Acyl carrier protein, here the alphaproteobacterial one, ferries growing acyl chains during fatty acid synthesis. The site considered here set a mixed chemical problem: acidic and basic side chains sat close together around a narrow greasy strip, with an exposed phenylalanine off to one side. A binder had to cover the greasy parts while placing each charge near its opposite, and a charge that suited one neighbour could easily offend the next. Each effect described below comes from a structure prediction model's scoring of the interface; nothing was confirmed at the bench.

Target, acyl carrier protein: MSASLTGPLAAEVIALIQHELTRTRFPHRVPVVTAEAELVRDLRCCVVDYQCLAMELDEAFCIEIPDALLDAHSAARWHTVADVIRTVAQLRAAEGAPPPLTSPLGEPA

Starting binder, a three-helix minibinder: GEEILEIKEVESLSPRELRDLIRKLRGLFDERNISKEDAFFILRLYSSREDELDEEEIKKAKKILEEYGIPIEEIILAIKEQ

Predicted starting complex, target first:
Amino acid sequence: MSASLTGPLAAEVIALIQHELTRTRFPHRVPVVTAEAELVRDLRCCVVDYQCLAMELDEAFCIEIPDALLDAHSAARWHTVADVIRTVAQLRAAEGAPPPLTSPLGEPA
Amino acid sequence: GEEILEIKEVESLSPRELRDLIRKLRGLFDERNISKEDAFFILRLYSSREDELDEEEIKKAKKILEEYGIPIEEIILAIKEQ
Repeated sequence: MSASLTGPLAAEVIALIQHELTRTRFPHRVPVVTAEAELVRDLRCCVVDYQCLAMELDEAFCIEIPDALLDAHSAARWHTVADVIRTVAQLRAAEGAPPPLTSPLGEPA
Repeated sequence: GEEILEIKEVESLSPRELRDLIRKLRGLFDERNISKEDAFFILRLYSSREDELDEEEIKKAKKILEEYGIPIEEIILAIKEQ
């Protein structure tokens, strides 16, 4: 729904997924991760990949990804990287407002 | 080799059961000083469909199992107990 697929959060999620695939596969088997990539068809994720990515995302963003998004038999299962980004964005927003780097006229010292 | 590939029951696990299995196997691998990266090759071997792995990945996982002396029976038991 939101256009967050091109923002800094999206870039962080994409980089995390790219990093995990890079360190867990042969170098010539590492796909390029984009928001449009399908987790199974394009990134060749199996059920362990789904669970490991979820565990890494939970830790990195201090969130708790619902099991239904990882379940091969659930209609809600993540299909694309964009789905992952939206999940992280939604869960981050539900946990509270992001820290204000942009407080009114506030500048870091 | 074929014994390793014939046990593909991981797909029937719920996400919660799979998470518990991964933590259990990571503990087993940590006791044997297996790196997180090498441990993931083993996990992929038991969690992937036959057509999702190529011969290089299978050979790598088998080499890791042999080099660290991991009893395949412990992995199979852990999977079946989930």

In the starting model, the binder's helix 1 placed L18 and I22 along the target's V47, Q51, C52 and M55, with R19 paired to the target's D67. On helix 2, F40 covered T24, V48 and C52, while R44 paired with D49. F41 and helix 3 residues E56, E57 and K60 surrounded the target's F26.

## K36E + F40M + E57D

For K36E + F40M + E57D, the model expected binding to fall, so the working design stayed as it was. K36, on helix 2, had paired with the target's E56; E36 paired with the target's R23 instead and sat near E56, a like charge. M40 kept T24 and C52 but lost V48 and D49. D57, on helix 3, still touched F26 and gained an ion pair with R29. The clash with E56 may have contributed, but the three replacements cannot be separated.

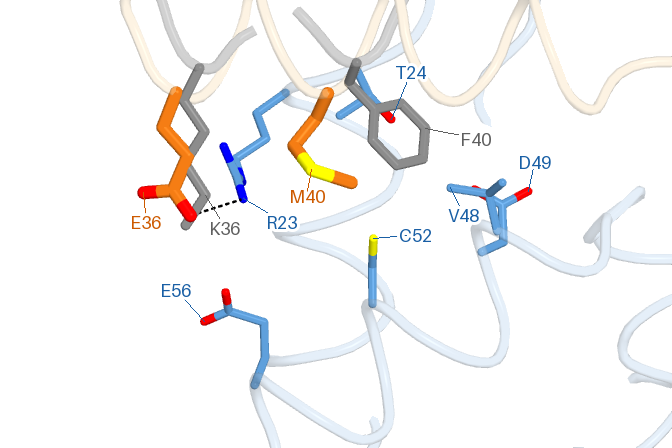
Close-up of K36E and F40M, with the old side chains gray, the new ones orange and the target's R23, T24, V48, D49, C52 and E56 blue. Only one of the repeated predictions is pictured each time, with dashes for its possible hydrogen bonds; some don't hold up in repeat predictions, and the text doesn't count them.

## R23K

Following R23K, the target was predicted to be bound about as well as by the working design, which was kept. Residue 23 of the binder is on helix 1, where both arginine and lysine lay against the target's M55. The likely reason is that the replacement preserved both the positive charge and the long chain.

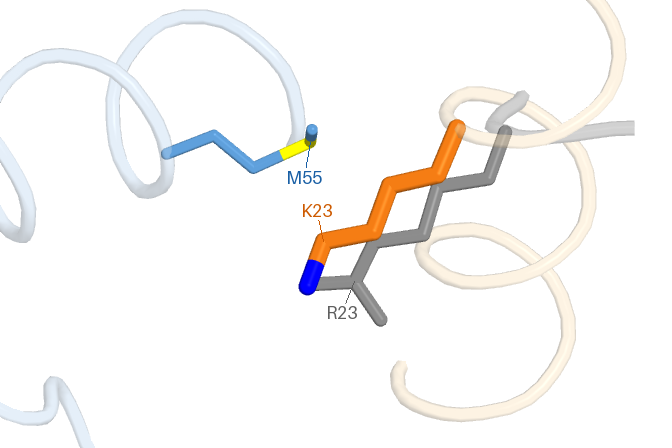
Close-up of R23K beside the target's M55.

## E11Q + I22Y + D54V

Think of E11Q + I22Y + D54V as a large predicted downgrade to binding; the working design was unchanged. E11 had no steady target contact, I22 sat on Q51, C52 and M55 from helix 1, and D54, in a loop, paired with R29. The model did not settle on a reliable placement for this mutant, so its new contacts cannot be read, and the loss cannot be assigned to any one replacement.

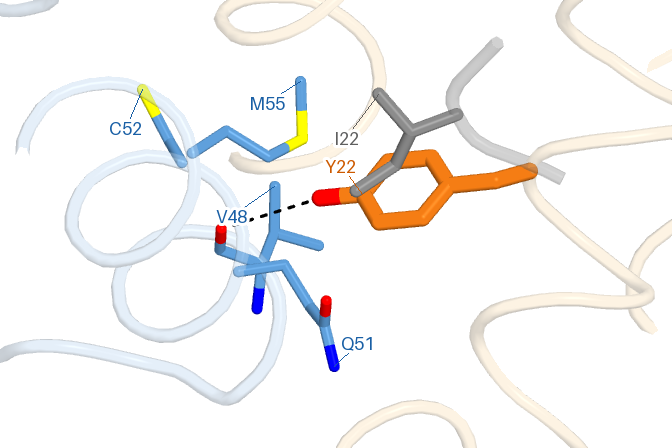
Close-up of I22Y near the target's V48, Q51, C52 and M55.

## K36E

Predicted affinity class for K36E alone: compromised. The working design kept its lysine. On helix 2, K36 had paired with the target's E56 despite lying near R23, a like charge. E36 reversed the preference, pairing with R23 and giving up E56. E57 gained an ion pair with R29, while F41 lost T24 and R25. A plausible reason is that a negative charge suited this spot poorly because of acidic E56.

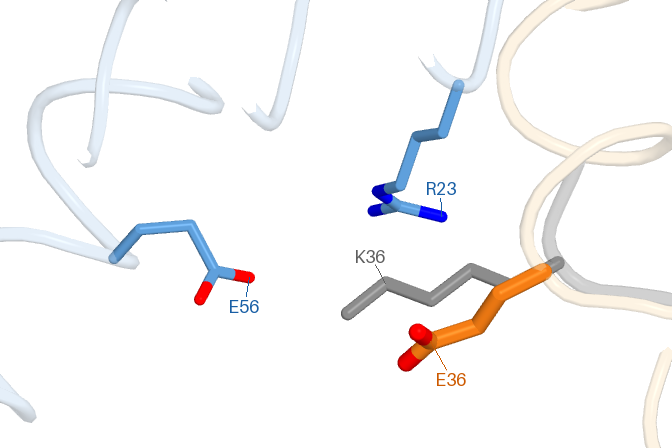
Close-up of K36E between the target's R23 and E56.

## V10F + L21V + E37R

Here's my read on V10F + L21V + E37R: probably a gain in affinity, by the model's estimate. All three replacements were carried into the working design. F10, in a loop, reached the target's V48, which V10 had not. Residue 21, on helix 1, had no steady target contact before or after. On helix 2, E37 had paired with the target's R23; R37 instead hydrogen-bonded to the backbone of T22 and R25 and lay on T24. The added greasy contact and the new hydrogen bonds may both have helped, but neither was tested alone.

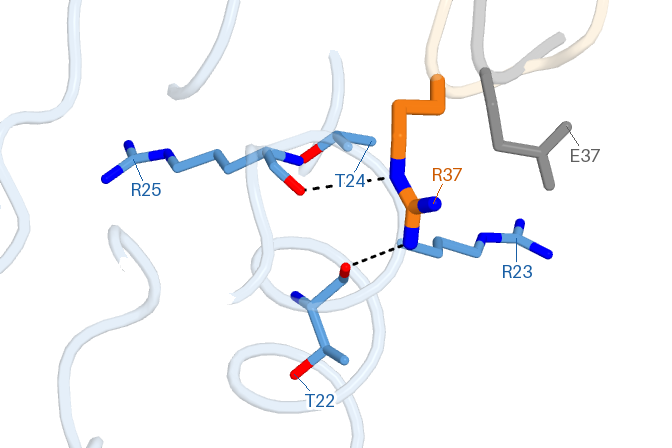
Close-up of E37R near the target's T22, R23, T24 and R25.

## S47G

Regarding the target, the S47G mutant was predicted to be a better binder than the working design, and it took that role. S47, near the end of helix 2, had lain against V48; G47 made only light contact with C46, V47 and V48. Elsewhere, P15's backbone and R19's side chain gained hydrogen bonds to Q51, while R44 lost C46. Removing a polar hydroxyl beside greasy valines may have helped.

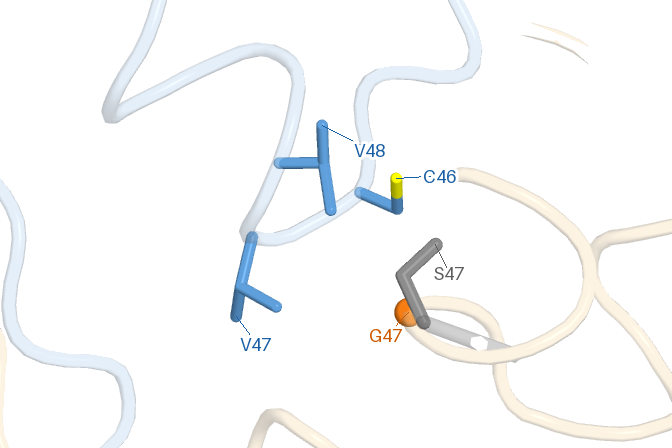
Close-up of S47G by the target's C46, V47 and V48.

## R19K + F41R + E56N

For R19K + F41R + E56N, the model expected binding to fall sharply, and the working design stayed. On helix 1, K19 kept Q51 and M55 but lost R19's hydrogen bond to Q51 and ion pair with D67. On helix 2, R41 still touched F26, as F41 had. On helix 3, N56 lost the contact E56 had made with F26. The lost ion pair is a likely contributor, though the replacements came together and their shares are unknown.

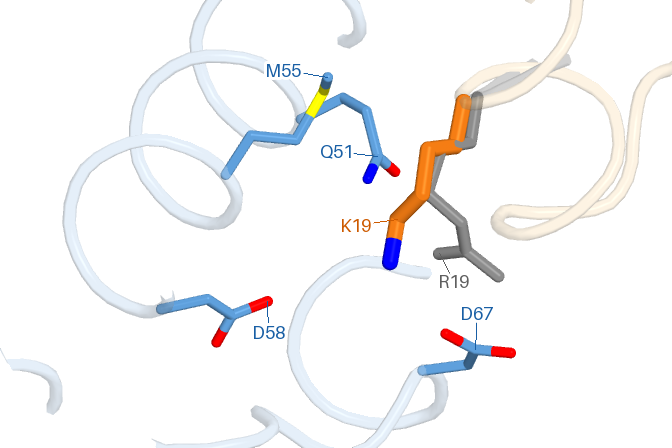
Close-up of R19K near the target's Q51, M55, D58 and D67.

## F41I

Following F41I, the target was predicted to be bound far less well than by the working design, which kept its phenylalanine. Both side chains, on helix 2, touched the target's F26. E56 gained a hydrogen bond to H28, and R37 lost one to the backbone of R25. Since isoleucine is also greasy, the loss suggests that an aromatic ring mattered against F26.

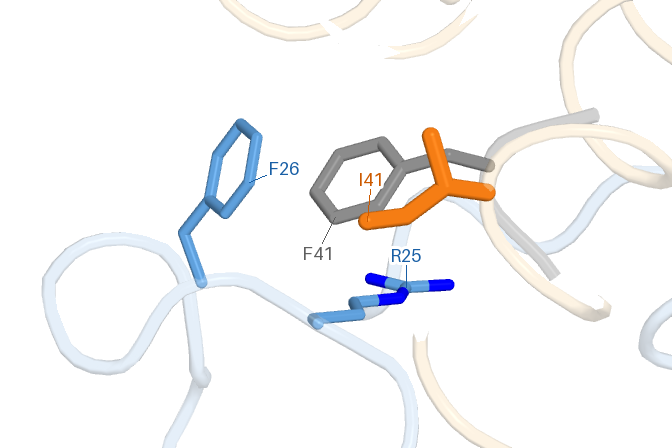
Close-up of F41I near the target's R25 and F26.

## D54N

Think of D54N as a neutral replacement for predicted binding; the working design was not altered. D54, in the loop before helix 3, had paired with the target's R29, whereas uncharged N54 only brushed it. E57 also lost its ion pair with the target's R44, and E56 gained a hydrogen bond to H28. The pairing at R29 seemingly added little, perhaps because it was exposed to water.

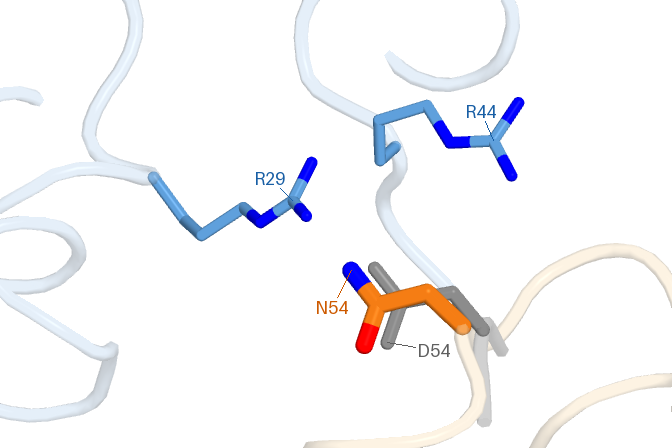
Close-up of D54N near the target's R29 and R44.

## E57K

Predicted affinity class for E57K: compromised, leaving the working design in place. On helix 3, E57 had touched F26 and paired with the target's R44. K57 had no steady target contact. The binder's R16 gained an ion pair with D67, but its R26 came near the target's R23, a like charge. The likely cause is that a positive charge at 57 was out of place near the target's arginines.

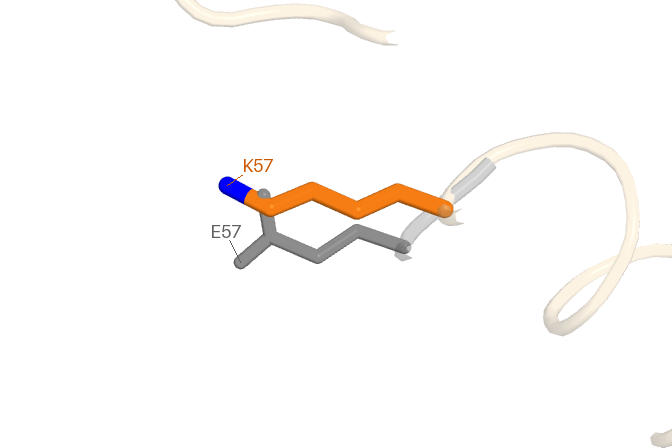
Close-up of E57K, with the old binder laid onto the new pose and no target residue close enough to be drawn.

## R23K + L43F + S48E

Here's my read on R23K + L43F + S48E: probably a large loss in affinity, as modelled. The working design was retained. K23 lay on M55, and F43 kept L43's contact with V48. E48, in the loop after helix 2, touched C46 but also sat near the target's D49. That like-charge contact is a reasonable suspect. R23K had been neutral alone in the earlier working design, but L43F and S48E cannot be told apart.

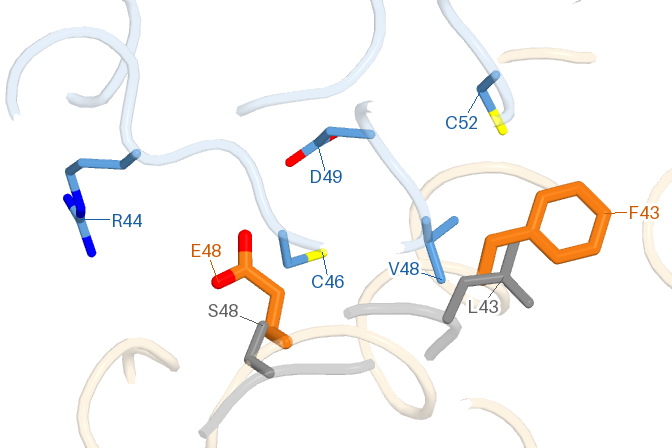
Close-up of L43F and S48E near the target's R44, C46, V48, D49 and C52.

## P15K

Regarding the target, the P15K mutant was predicted to be a far worse binder than the working design, which stayed. At the start of helix 1, K15 kept P15's contacts with D67 and D71 and added L70. The backbone hydrogen bond from residue 15 to Q51 was lost, as was R19's hydrogen bond to Q51. A lysine beside two aspartates looks favorable on charge, so the contacts do not readily explain the size of the drop.

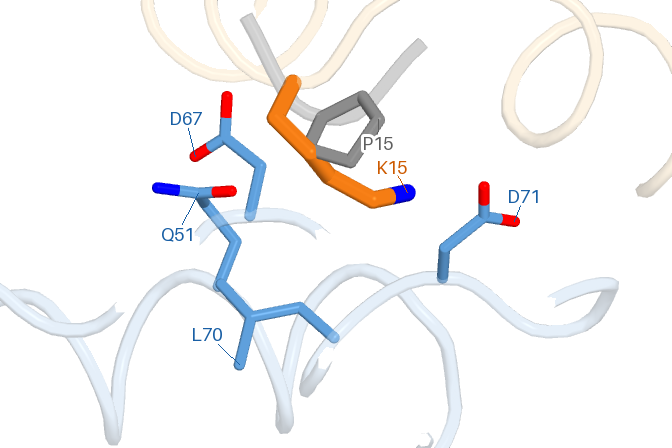
Close-up of P15K near the target's Q51, D67, L70 and D71.

## E57G

For E57G, the model expected binding to fall, and the working design kept E57. Glycine, with no side chain to offer, made only light contact with F26 and could not pair with the target's R44. R37 also lost its hydrogen bond to the backbone of T22. Losing both the reach and the charge of glutamate probably accounts for some of the drop.

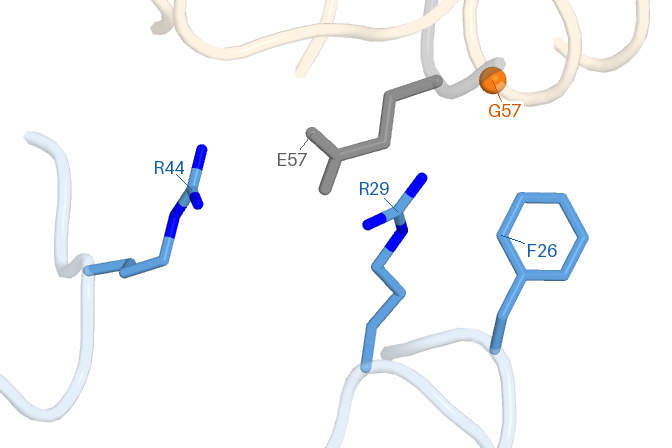
Close-up of E57G near the target's F26, R29 and R44.

## K60R

Following K60R, the target was predicted to be bound better than by the working design, so R60 was carried forward. On helix 3, both lysine and arginine lay against F26. L18 gained Q51, but P15 and R19 lost their hydrogen bonds to Q51, and I22 lost V48. Arginine's broader, flatter charged group may have suited the aromatic ring better, though the contact changes alone do not show why.

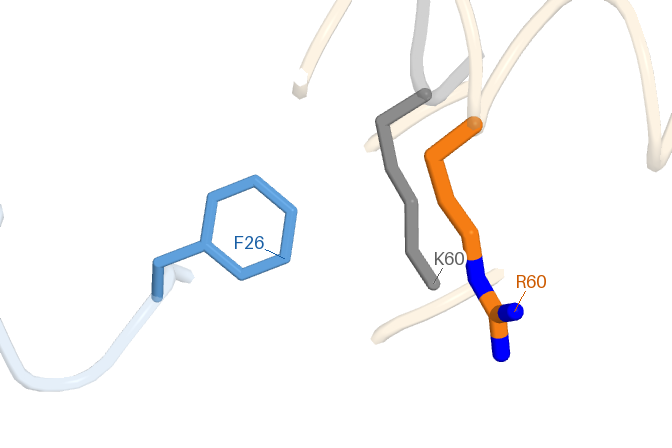
Close-up of K60R against the target's F26.

## E57D

Think of E57D as a large predicted downgrade to binding; E57 remained in the working design. D57 paired with R29 but no longer reached F26. K36 lost the target's R23 and T24, and L43 lost V48. Aspartate keeps the charge but is shorter, so the length of glutamate probably mattered here too.

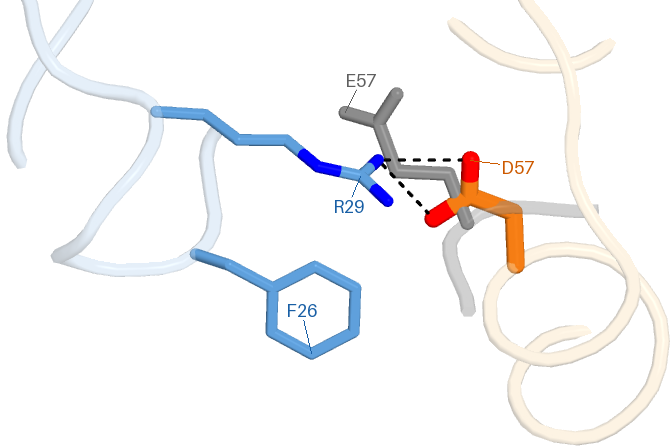
Close-up of E57D near the target's F26 and R29.

## S12T

Predicted affinity class for S12T: compromised, with no change to the working design. Residue 12, in the loop before helix 1, had no steady target contact with either side chain. Other contacts shifted: I22 gained V48 and R37 gained T24, while L18 lost Q51 and R44 lost a hydrogen bond to T24. These mixed changes do not explain the result.

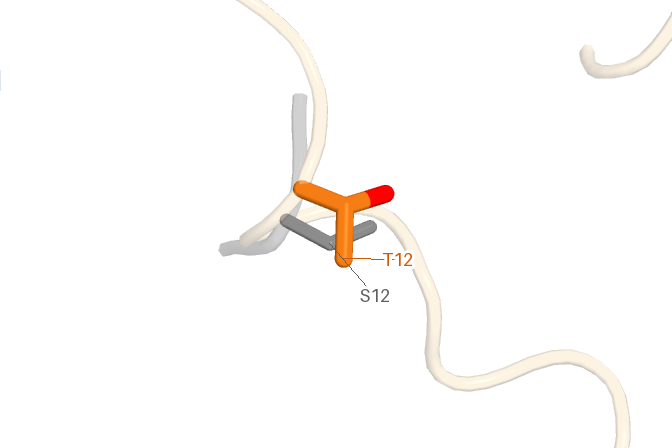
Close-up of S12T, with no target residue close enough to be drawn.

## R23K, in the current working design

Here's my read on R23K in this background: probably no real difference in affinity, according to the model. R23 was kept. The arginine had only grazed the target's M55, and the lysine lay more fully against it, while L18 lost Q51. As before, the preserved positive charge probably made the two interchangeable.

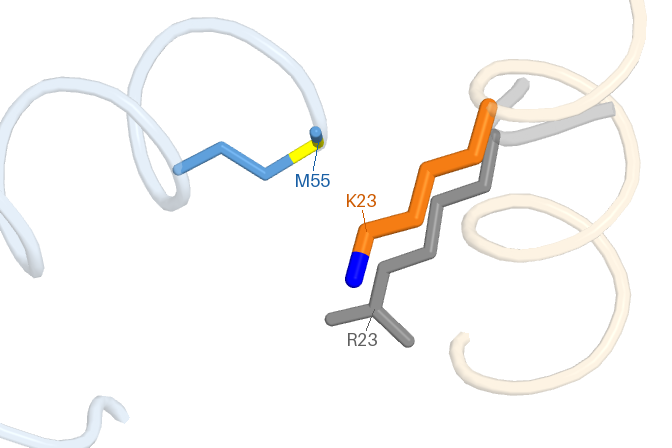
Close-up of R23K beside the target's M55, in the updated design.

## R16A

Regarding the target, the R16A mutant was predicted to be a worse binder than the working design, which kept its arginine. On helix 1, both side chains only grazed D67. E11 lost V47 and L18 lost Q51, while I22 gained V48 and R37 gained T24. Losing a positive charge near acidic D67 may have played a part.

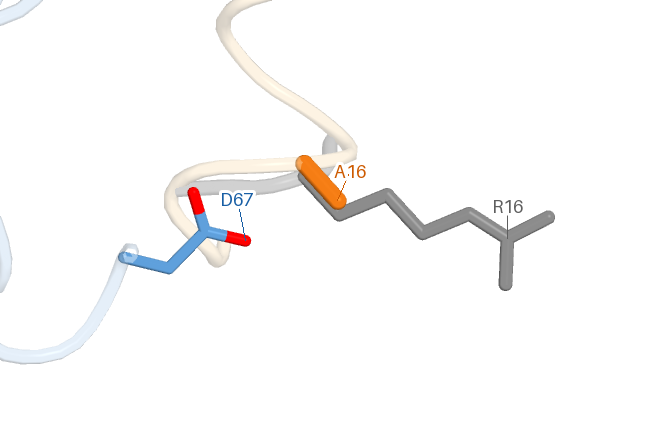
Close-up of R16A near the target's D67.

## K36G + F40E + E56N

For K36G + F40E + E56N, the model expected binding to fall steeply, and the working design stood. G36 lost K36's ion pairs with E20 and E56. E40 kept T24 but lost V48 and C52, and N56 lost F26. Putting a charged side chain in F40's greasy position was probably costly, but the three effects cannot be separated.

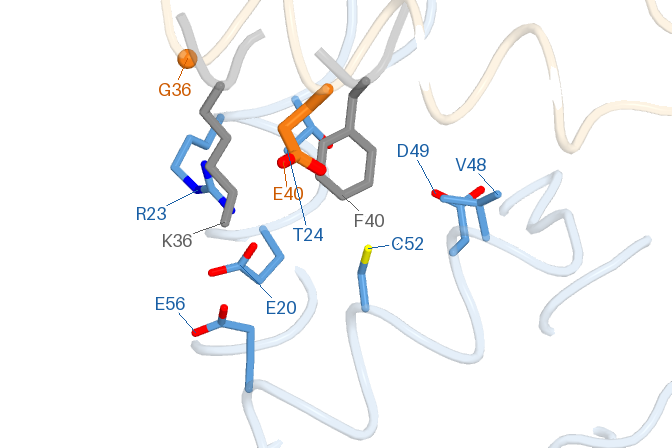
Close-up of K36G and F40E near the target's E20, R23, T24, V48, D49, C52 and E56.

## The final design

The best design was the K60R mutant, which combined V10F, L21V, E37R, S47G and K60R. It was predicted to bind far better than the starting binder.

Final binder: GEEILEIKEFESLSPRELRDVIRKLRGLFDERNISKRDAFFILRLYGSREDELDEEEIKRAKKILEEYGIPIEEIILAIKEQ

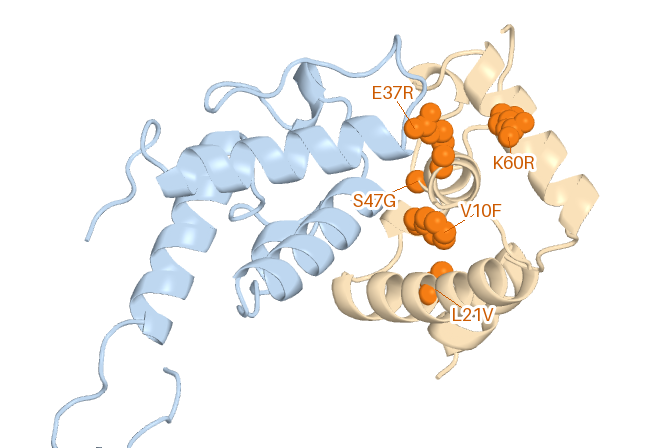
The whole final complex, with the target pale blue, the binder pale orange and the side chains that differ from the start shown as orange spheres.

## What this target wants from a binder

The predictions favor an aromatic side chain at 41, against the target's F26, and a glutamate at 57. Lysine, glycine and aspartate all did worse there, so both charge and length seem to count. At 60, arginine was favored over lysine.

Position 36 favors lysine over glutamate, near the target's E20 and E56. Arginine at 19, facing D67, and phenylalanine at 40, over T24, V48 and C52, also look important, but they were changed only alongside other residues. R16 is worth keeping near D67, and P15 is best left alone, though its role is unclear. Position 23 accepts either arginine or lysine, and D54 can become asparagine at little predicted cost.

Glycine at 47 is favored beside the valines. F10 and R37 belong to a favorable group, with their separate shares unknown. The things to avoid are acids near E56 or, more tentatively, D49, positive charge at 57, and polar or charged replacements in the greasy strip. Even S12, which made no steady contact, was not free to change.